A binding site made largely of exposed strand and loop poses an awkward chemical problem. Its long, charged side chains are already well solvated, its nonpolar groups are scattered, and any polar group a binder buries must find a partner to replace water. The site considered here belongs to an ArsR/SmtB family transcription factor from Lactobacillaceae, and the binder is a nanobody. All structures and effects on binding come from computational prediction, and none has been measured at the bench.

The target sequence is: MKKQTQATEASINVFKALADPIRLAIIRYLRQHDQALSCGEIGQAMQISKTSGSYHFKILQEAGLITVRKVGREKFVKLDRVTFDHYLIHFWQNL

The starting nanobody is: QVQLQESGGGLVQAGGSLRLSCTVSGRDFNDGITGWFRQAAGKGREFVAAMDLSDGTTYHTDSVKGRFTISKDSAKNTMYLQMNSLKPEDTAVYYCAHQPEYYTDFDLENLKNWGQGTQVTVSS

Folding the sequences together gives this model.
Amino acid sequence: MKKQTQATEASINVFKALADPIRLAIIRYLRQHDQALSCGEIGQAMQISKTSGSYHFKILQEAGLITVRKVGREKFVKLDRVTFDHYLIHFWQNL
Amino acid sequence: QVQLQESGGGLVQAGGSLRLSCTVSGRDFNDGITGWFRQAAGKGREFVAAMDLSDGTTYHTDSVKGRFTISKDSAKNTMYLQMNSLKPEDTAVYYCAHQPEYYTDFDLENLKNWGQGTQVTVSS
């Protein structure tokens, strides 16, 4: 594996994670609420099963777009704006 | 090593309010998560509310959302839990806890830094 391609792979993973209507809806919902939200609350809002929700959260988390943390007995999801700013705001300028 | 000191517990009527304080010492109060658990008689500790000290993100269990507000005063190294619209079900010993490691879970299995607890009793 060549280490010089890691930044490019991370950028591709961000775009792949955003290229899904459910994952975009999750991101919009998180942005509107300005707090960490439980996975259960997000799943209800998106009208998706626990299995489908976990699949989408894993993809978003692996792309660095959300942080998932267990607080008490619940998993909470928070939007990671730093990843958006790093890969998306300057995307055009860095091509 | 972090040391935590709670205060502000007491007896209050249903519908009333209390403010709990947790003073944090021995470490920098700008990182990690500090928050509150509670333990009713005969039950396990359950999560109430917490704040990520680095960015101010708050977490609340569903049963207290809209009634309890967590805040901090960085000049005093103090975390507050404002408890409004109190119910008899909120009666418990309230414990402050701190997780200094940024990405470690904030749960009973991983929390090592606890206060002594303060009793909150809500009469009907």
């Amino acid at each position: 594996m060549k280490k010089q391609t890691q930044a490019t792979e991370a950028s591709i993973n961000v775009f792949k994670a955003l290229a899904d209507p459910i994952r975009l809806a999750i991101i919009r919902y998180l942005r509107q609420h300005d707090q960490a939200l439980s996975c259960g609350e997000i799943g209800q809002a998106m009208q998706i099963s626990k299995t489908s929700g976990s699949y989408h959260f894993k993809i978003l988390q692996e792309a660095g777009l959300i942080t998932v943390r267990k607080v008490g007995r619940e998993k909470f999801v928070k939007l990671d704006r730093v990843t958006f700013d790093h890969y998306l705001i300057h995307f055009w300028q860095n091509l | 090593q972090v040391q935590l000191q709670e205060s502000g517990g007491g007896l209050v009527q249903a519908g009333g309010s209390l403010r709990l304080s947790c003073t944090v010492s021995g470490r920098d109060f700008n990182d990690g998560i500090t928050g509150w658990f509670r333990q009713a008689a005969g039950k396990g500790r359950e999560f109430v509310a917490a704040m990520d000290l680095s960015d101010g993100t708050t977490y609340h269990t569903d049963s207290v959302k809209g009634r309890f507000t967590i805040s901090k005063d960085s000049a005093k190294n103090t975390m507050y839990l404002q408890m409004n619209s109190l119910k008899p079900e909120d009666t418990a010993v309230y414990y402050c806890a701190h997780q200094p490691e940024y990405y470690t879970d904030f749960d009973l299995e991983n929390l090592k830094n606890w206060g002594q607890g303060t009793q909150v009793t809500v009469s009907s």

Residues are numbered sequentially along each chain, without an antibody numbering scheme. The starting nanobody, for which no reliable binding mode is predicted, serves as the initial running best.

The first design combines Tyr103Asp and Asp107Thr in CDR3, and its predicted affinity is much higher. A defined complex emerges, with Asp103 grazing the target's Arg69 and Thr107 resting against the target's Lys70. Threonine may suit the aliphatic stem of that lysine, but the two mutations cannot be credited separately. Both are carried forward.

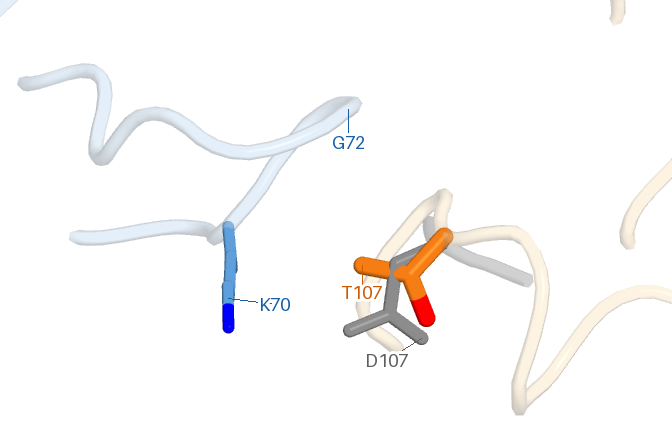
Asp107Thr beside target Lys70 and Gly72, with the old side chain in gray, the new one in orange and target residues in blue. Only one of the repeated predictions is pictured each time, with dashes for its possible hydrogen bonds; a bond that most other predictions lack is treated as absent in the text.

Thr57Ser in CDR2, together with Asp105Ile in CDR3, is computed to be strongly unfavorable. In the running best, Thr57 lies against target Ala36 and Lys78 and hydrogen bonds to the latter, while Asp105 contacts target Lys70 and hydrogen bonds to its backbone. Serine lacks threonine's methyl group, and isoleucine has no side-chain acceptor. Either loss could explain why no dependable pose remains.

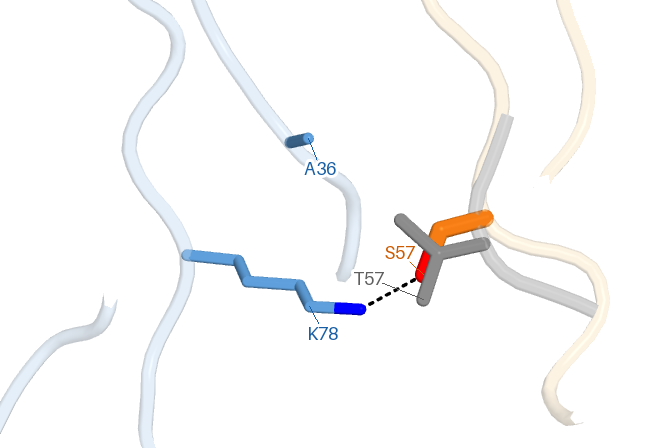
Thr57Ser near target Ala36 and Lys78.

With Tyr59Arg in CDR2 and Phe106Leu in CDR3, predicted affinity is much lower, and the binding mode is again uncertain. Tyr59 had covered target Ala36, Val71 and Phe76 and hydrogen bonded to Arg69. Phe106 had leaned on Val71 while pairing its backbone with those of Lys70 and Gly72. The design removes two aromatic rings and brings a positive charge toward an already basic surface.

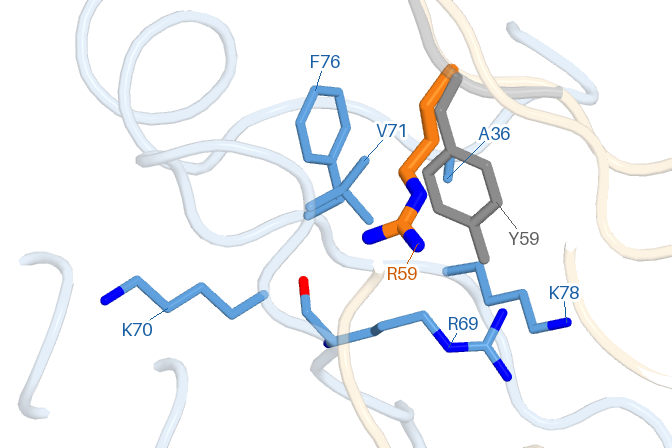
Tyr59Arg, overlaid on the earlier pose, with target Ala36, Arg69, Val71 and Phe76.

The pairing of Asp28Thr in CDR1 with Phe106Tyr is computed to be favorable and becomes the running best. Residue 28 has no persistent target contact before or after, and Tyr106 reproduces the backbone pairing and Val71 contact of phenylalanine. The binder's Tyr59 even loses its hydrogen bond to Arg69, so the contacts do not explain the gain.

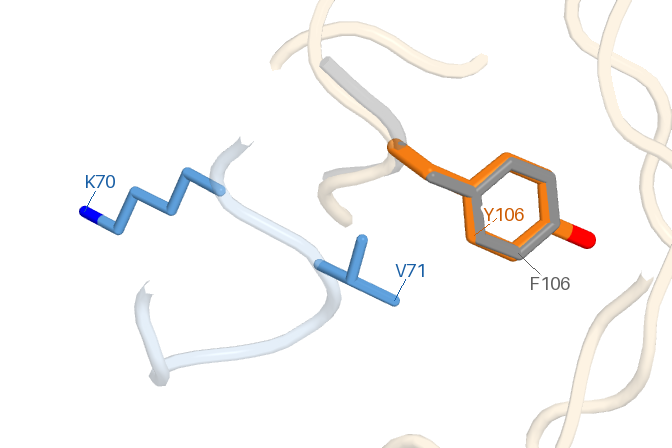
Phe106Tyr beside target Lys70 and Val71.

Predicted affinity is lower for Thr58Val with Tyr59Met. Val58 only brushes target Gln35 and Ala36, giving up the backbone hydrogen bond that Thr58 made to Ala36. Met59 retains only Phe76 of the tyrosine's three partners, suggesting that a flexible chain covers this patch less well than a ring. The binder's framework gains contacts through Phe37, Phe47 and Thr61, but its His60 loses a hydrogen bond to Gln35.

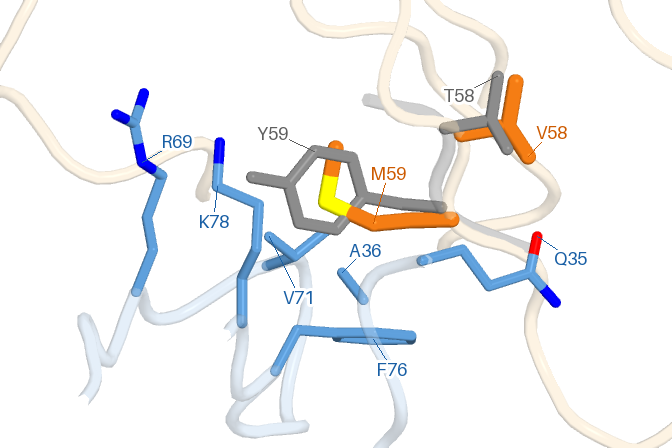
Thr58Val and Tyr59Met near target Gln35, Ala36, Val71 and Phe76.

Asp55Asn in CDR2, made with Tyr106Trp, is computed to be highly unfavorable. Tryptophan preserves the contacts of Tyr106, whereas neutral Asn55 loses the salt bridge to target Lys78. The binder's Thr57, Thr58 and His60 also let go of the Gln35–Ala36 loop, despite new framework contacts elsewhere. The missing charge is a plausible cause, although the larger ring may also shift the binder.

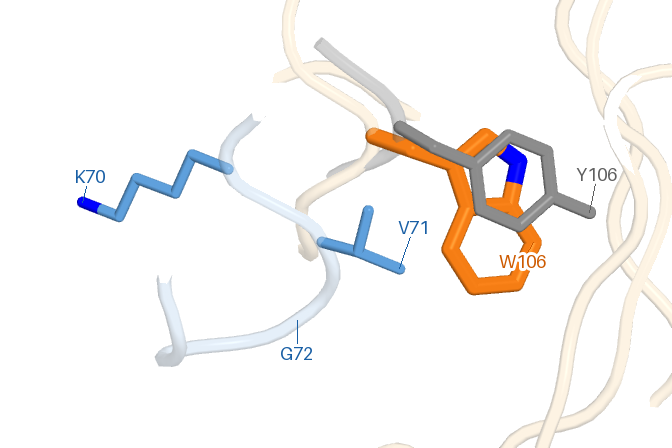
Tyr106Trp beside target Lys70, Val71 and Gly72.

A design carrying Ile33Val in CDR1 and Tyr59Ser has much lower predicted affinity. No convincing complex forms. Ile33 had rested on target Arg69, and both replacements shrink a packing side chain, with serine probably far too short to span Ala36, Val71 and Phe76.

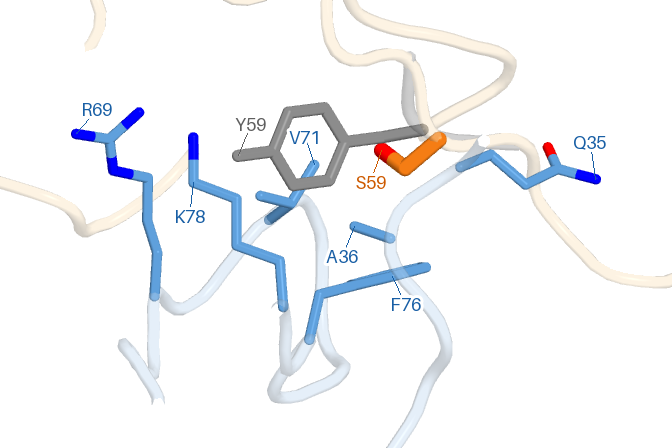
Tyr59Ser, superimposed on the earlier pose, with target Ala36, Arg69, Val71 and Phe76.

Asp52Gln in CDR2 and Thr107Pro are together computed to be very unfavorable. Asp52 had formed salt bridges with both target Arg69 and Lys78, but glutamine keeps only a hydrogen bond to Arg69. Pro107 makes glancing contact with Lys70 and Gly72, where threonine sat firmly on Lys70. Losing a carboxylate shared by two cations is likely costly, and proline may also constrain CDR3.

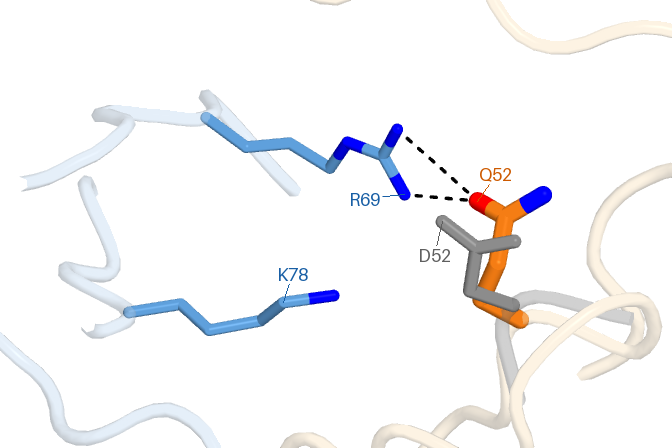
Asp52Gln near target Arg69 and Lys78.

When Ile33Arg accompanies Tyr59Phe, predicted affinity is lower. Phe59 keeps all three of the tyrosine's packing partners. Arg33, however, scarcely reaches target Arg69, and the binder's Asp52 loses its salt bridge to that residue. The new arginine may repel Arg69 or compete for Asp52, though a role for the missing hydroxyl cannot be excluded.

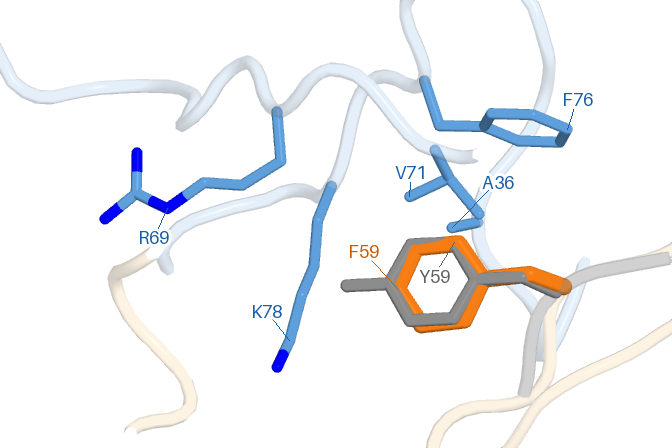
Tyr59Phe among target Ala36, Arg69, Val71 and Phe76.

Ile33Glu with Thr57Met is computed to be markedly unfavorable, leaving no trustworthy pose. Glutamate might seem a natural partner for target Arg69, but it replaces isoleucine's nonpolar contact and adds an acid to a region already holding Asp52. Methionine may also be too long for threonine's place against Ala36 and Lys78.

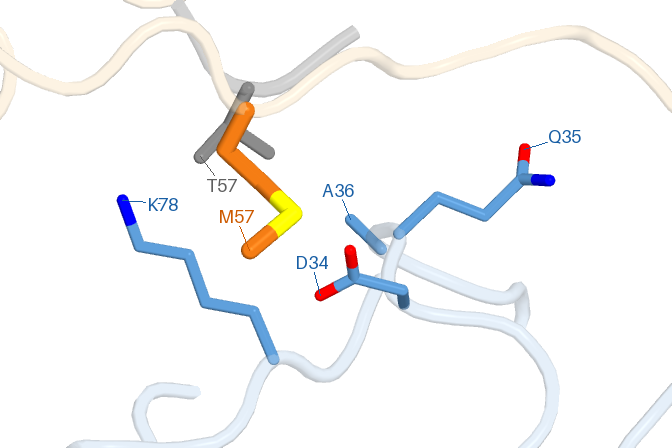
Thr57Met near target Gln35, Ala36 and Lys78.

Introducing Asp55Tyr and Thr57Tyr makes predicted affinity far lower. Both original residues had made polar contacts with target Lys78. Two bulky rings remove the negative charge and probably crowd this corner, consistent with the loss of a defined binding mode.

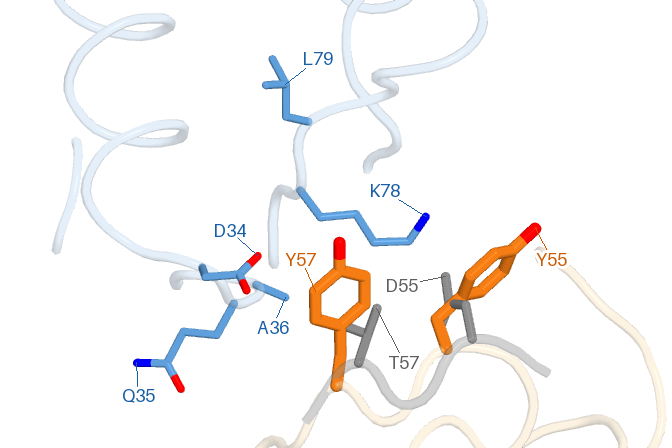
Asp55Tyr and Thr57Tyr near target Gln35, Ala36 and Lys78.

The combination of Thr58Ile and Tyr59Trp is computed to be strongly unfavorable. Tryptophan adds target Arg69 to the tyrosine's partners, and the binder's Thr104 gains a backbone hydrogen bond to it. Yet Ile58 loses its backbone bond to Ala36, Thr57 and His60 also lose contacts with that loop, and the Asp52–Arg69 salt bridge breaks. The added bulk seems to gain local contact at the expense of the surrounding fit.

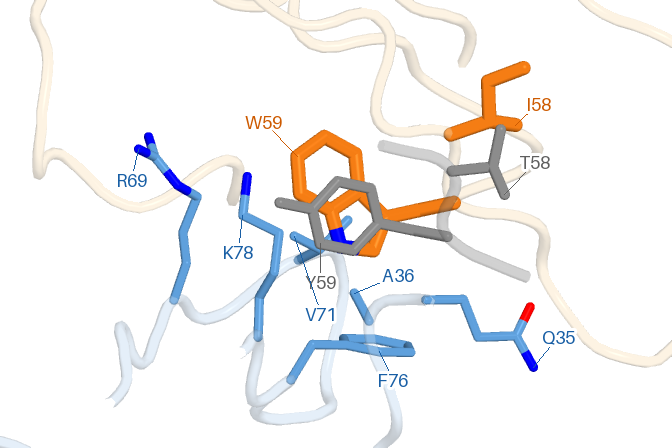
Thr58Ile and Tyr59Trp near target Ala36, Arg69, Val71 and Phe76.

For Ile33Leu with Tyr106Arg, predicted affinity is much lower. Leu33 stays on target Arg69 and also reaches Val71, but Arg106 makes no lasting contact, forfeiting the backbone pairing with Lys70 and Gly72. The binder's Thr57 and Thr58 slip from Ala36 as well. A cation may be poorly tolerated so close to Lys70.

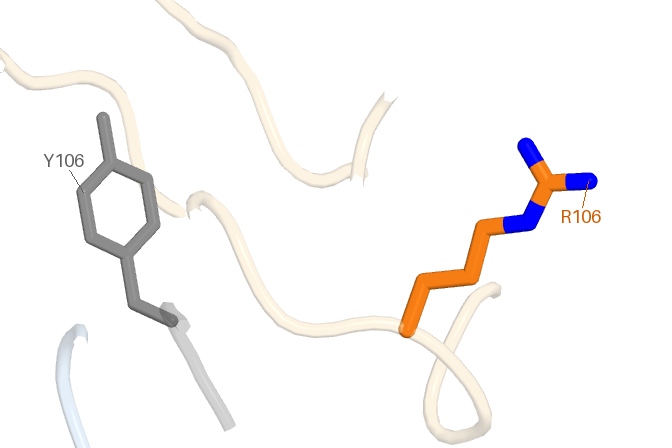
Tyr106Arg, with the old binder laid onto the new pose and no target residue close enough to draw.

Asp55Ser, joined by the reversion Tyr106Phe, is computed to be very unfavorable. Phe106 maintains the same contacts as tyrosine, and Tyr59 regains its hydrogen bond to target Arg69. Ser55 merely skims Lys78, making the lost salt bridge the likeliest explanation, although the reversion may contribute.

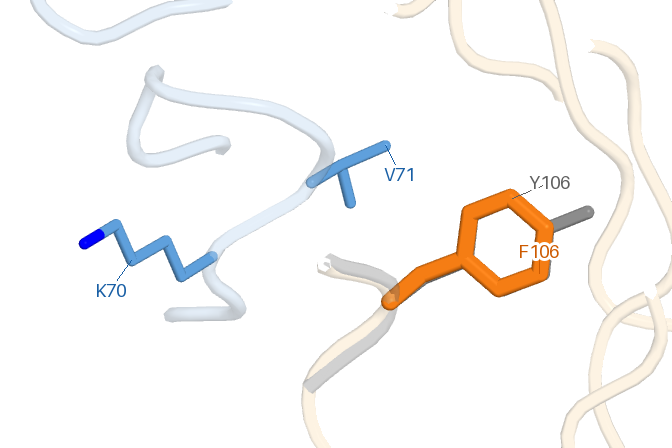
Tyr106Phe beside target Lys70 and Val71.

Predicted affinity is higher with Thr57Val and the CDR3 mutation Glu101Ser, and both enter the running best. Valine gives up threonine's hydrogen bond to target Lys78 but packs against Gln35 as well as Ala36 and Lys78. Because the two residues share a branched shape, fit may matter more here than the hydroxyl. Residue 101 has no stable target contact in either form, though an indirect contribution remains possible.

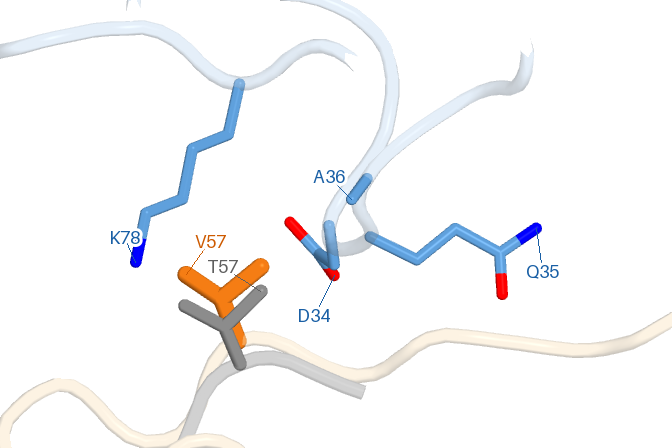
Thr57Val against target Gln35, Ala36 and Lys78.

Ile33Leu paired with Tyr106Pro is computed to be highly unfavorable. Leucine retains the contact with target Arg69. Proline, which has no amide hydrogen to donate, loses the backbone pairing with Lys70 and Gly72 and moves from Val71 to Arg69. The neighboring Asp105 also loses its bond to the Lys70 backbone, suggesting that CDR3 has come out of register with the target strand.

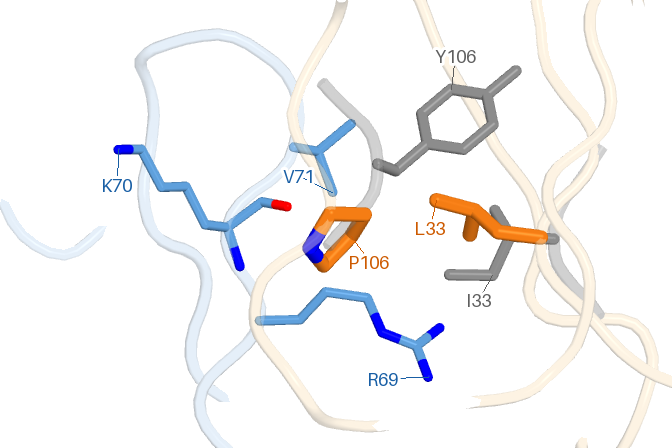
Ile33Leu and Tyr106Pro near target Arg69, Lys70 and Val71.

The best design overall therefore carries Asp28Thr, Thr57Val, Glu101Ser, Tyr103Asp, Phe106Tyr and Asp107Thr. Its predicted affinity is much higher than that of the start, although the modeled interface is only moderately confident.

Its sequence is: QVQLQESGGGLVQAGGSLRLSCTVSGRTFNDGITGWFRQAAGKGREFVAAMDLSDGVTYHTDSVKGRFTISKDSAKNTMYLQMNSLKPEDTAVYYCAHQPSYDTDYTLENLKNWGQGTQVTVSS

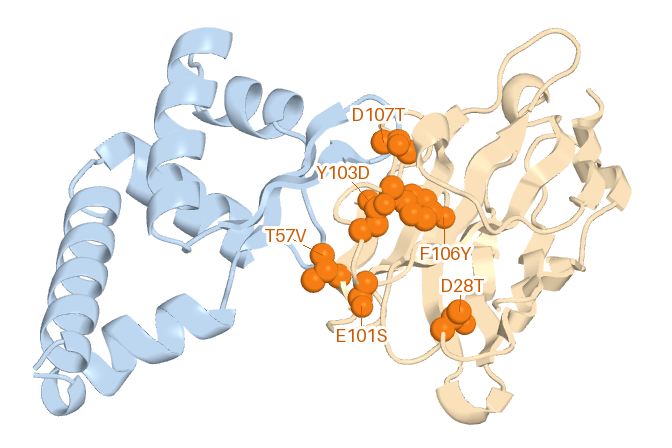
The final complex, with the target in pale blue, the binder in pale orange and side chains that differ from the start as orange spheres.

Although every mutation is assessed alongside another, the predictions favor a consistent arrangement. In CDR3, they favor an aromatic residue at 106, with tyrosine in the best design, lying on target Val71 and pairing its backbone with Lys70 and Gly72, while Asp105 and Thr107 hold Lys70. In CDR2, they favor carboxylates at 52 and 55 facing the target's Arg69 and Lys78, a compact branched residue at 57, Thr58 backbone-bonded to Ala36, and a tyrosine-sized ring at 59 over Ala36, Val71 and Phe76. The binder's Ile33 supplies nonpolar contact with Arg69. Its framework extends the interface through Phe47 on Val71 and Gly72, His60 bonded to Gln35 and Lys65 paired with Glu41, though Asp62 remains close to the like charges of Glu41 and Glu74.

The predictions argue against neutralizing either CDR2 aspartate, placing arginine at 33, 59 or 106, putting proline at 106 or 107, adding bulk at 57 to 59, or stripping the ring from 59. Above all, they favor keeping the salt bridges and both stretches of backbone pairing intact, since new contacts elsewhere do not make up for their loss in these designs.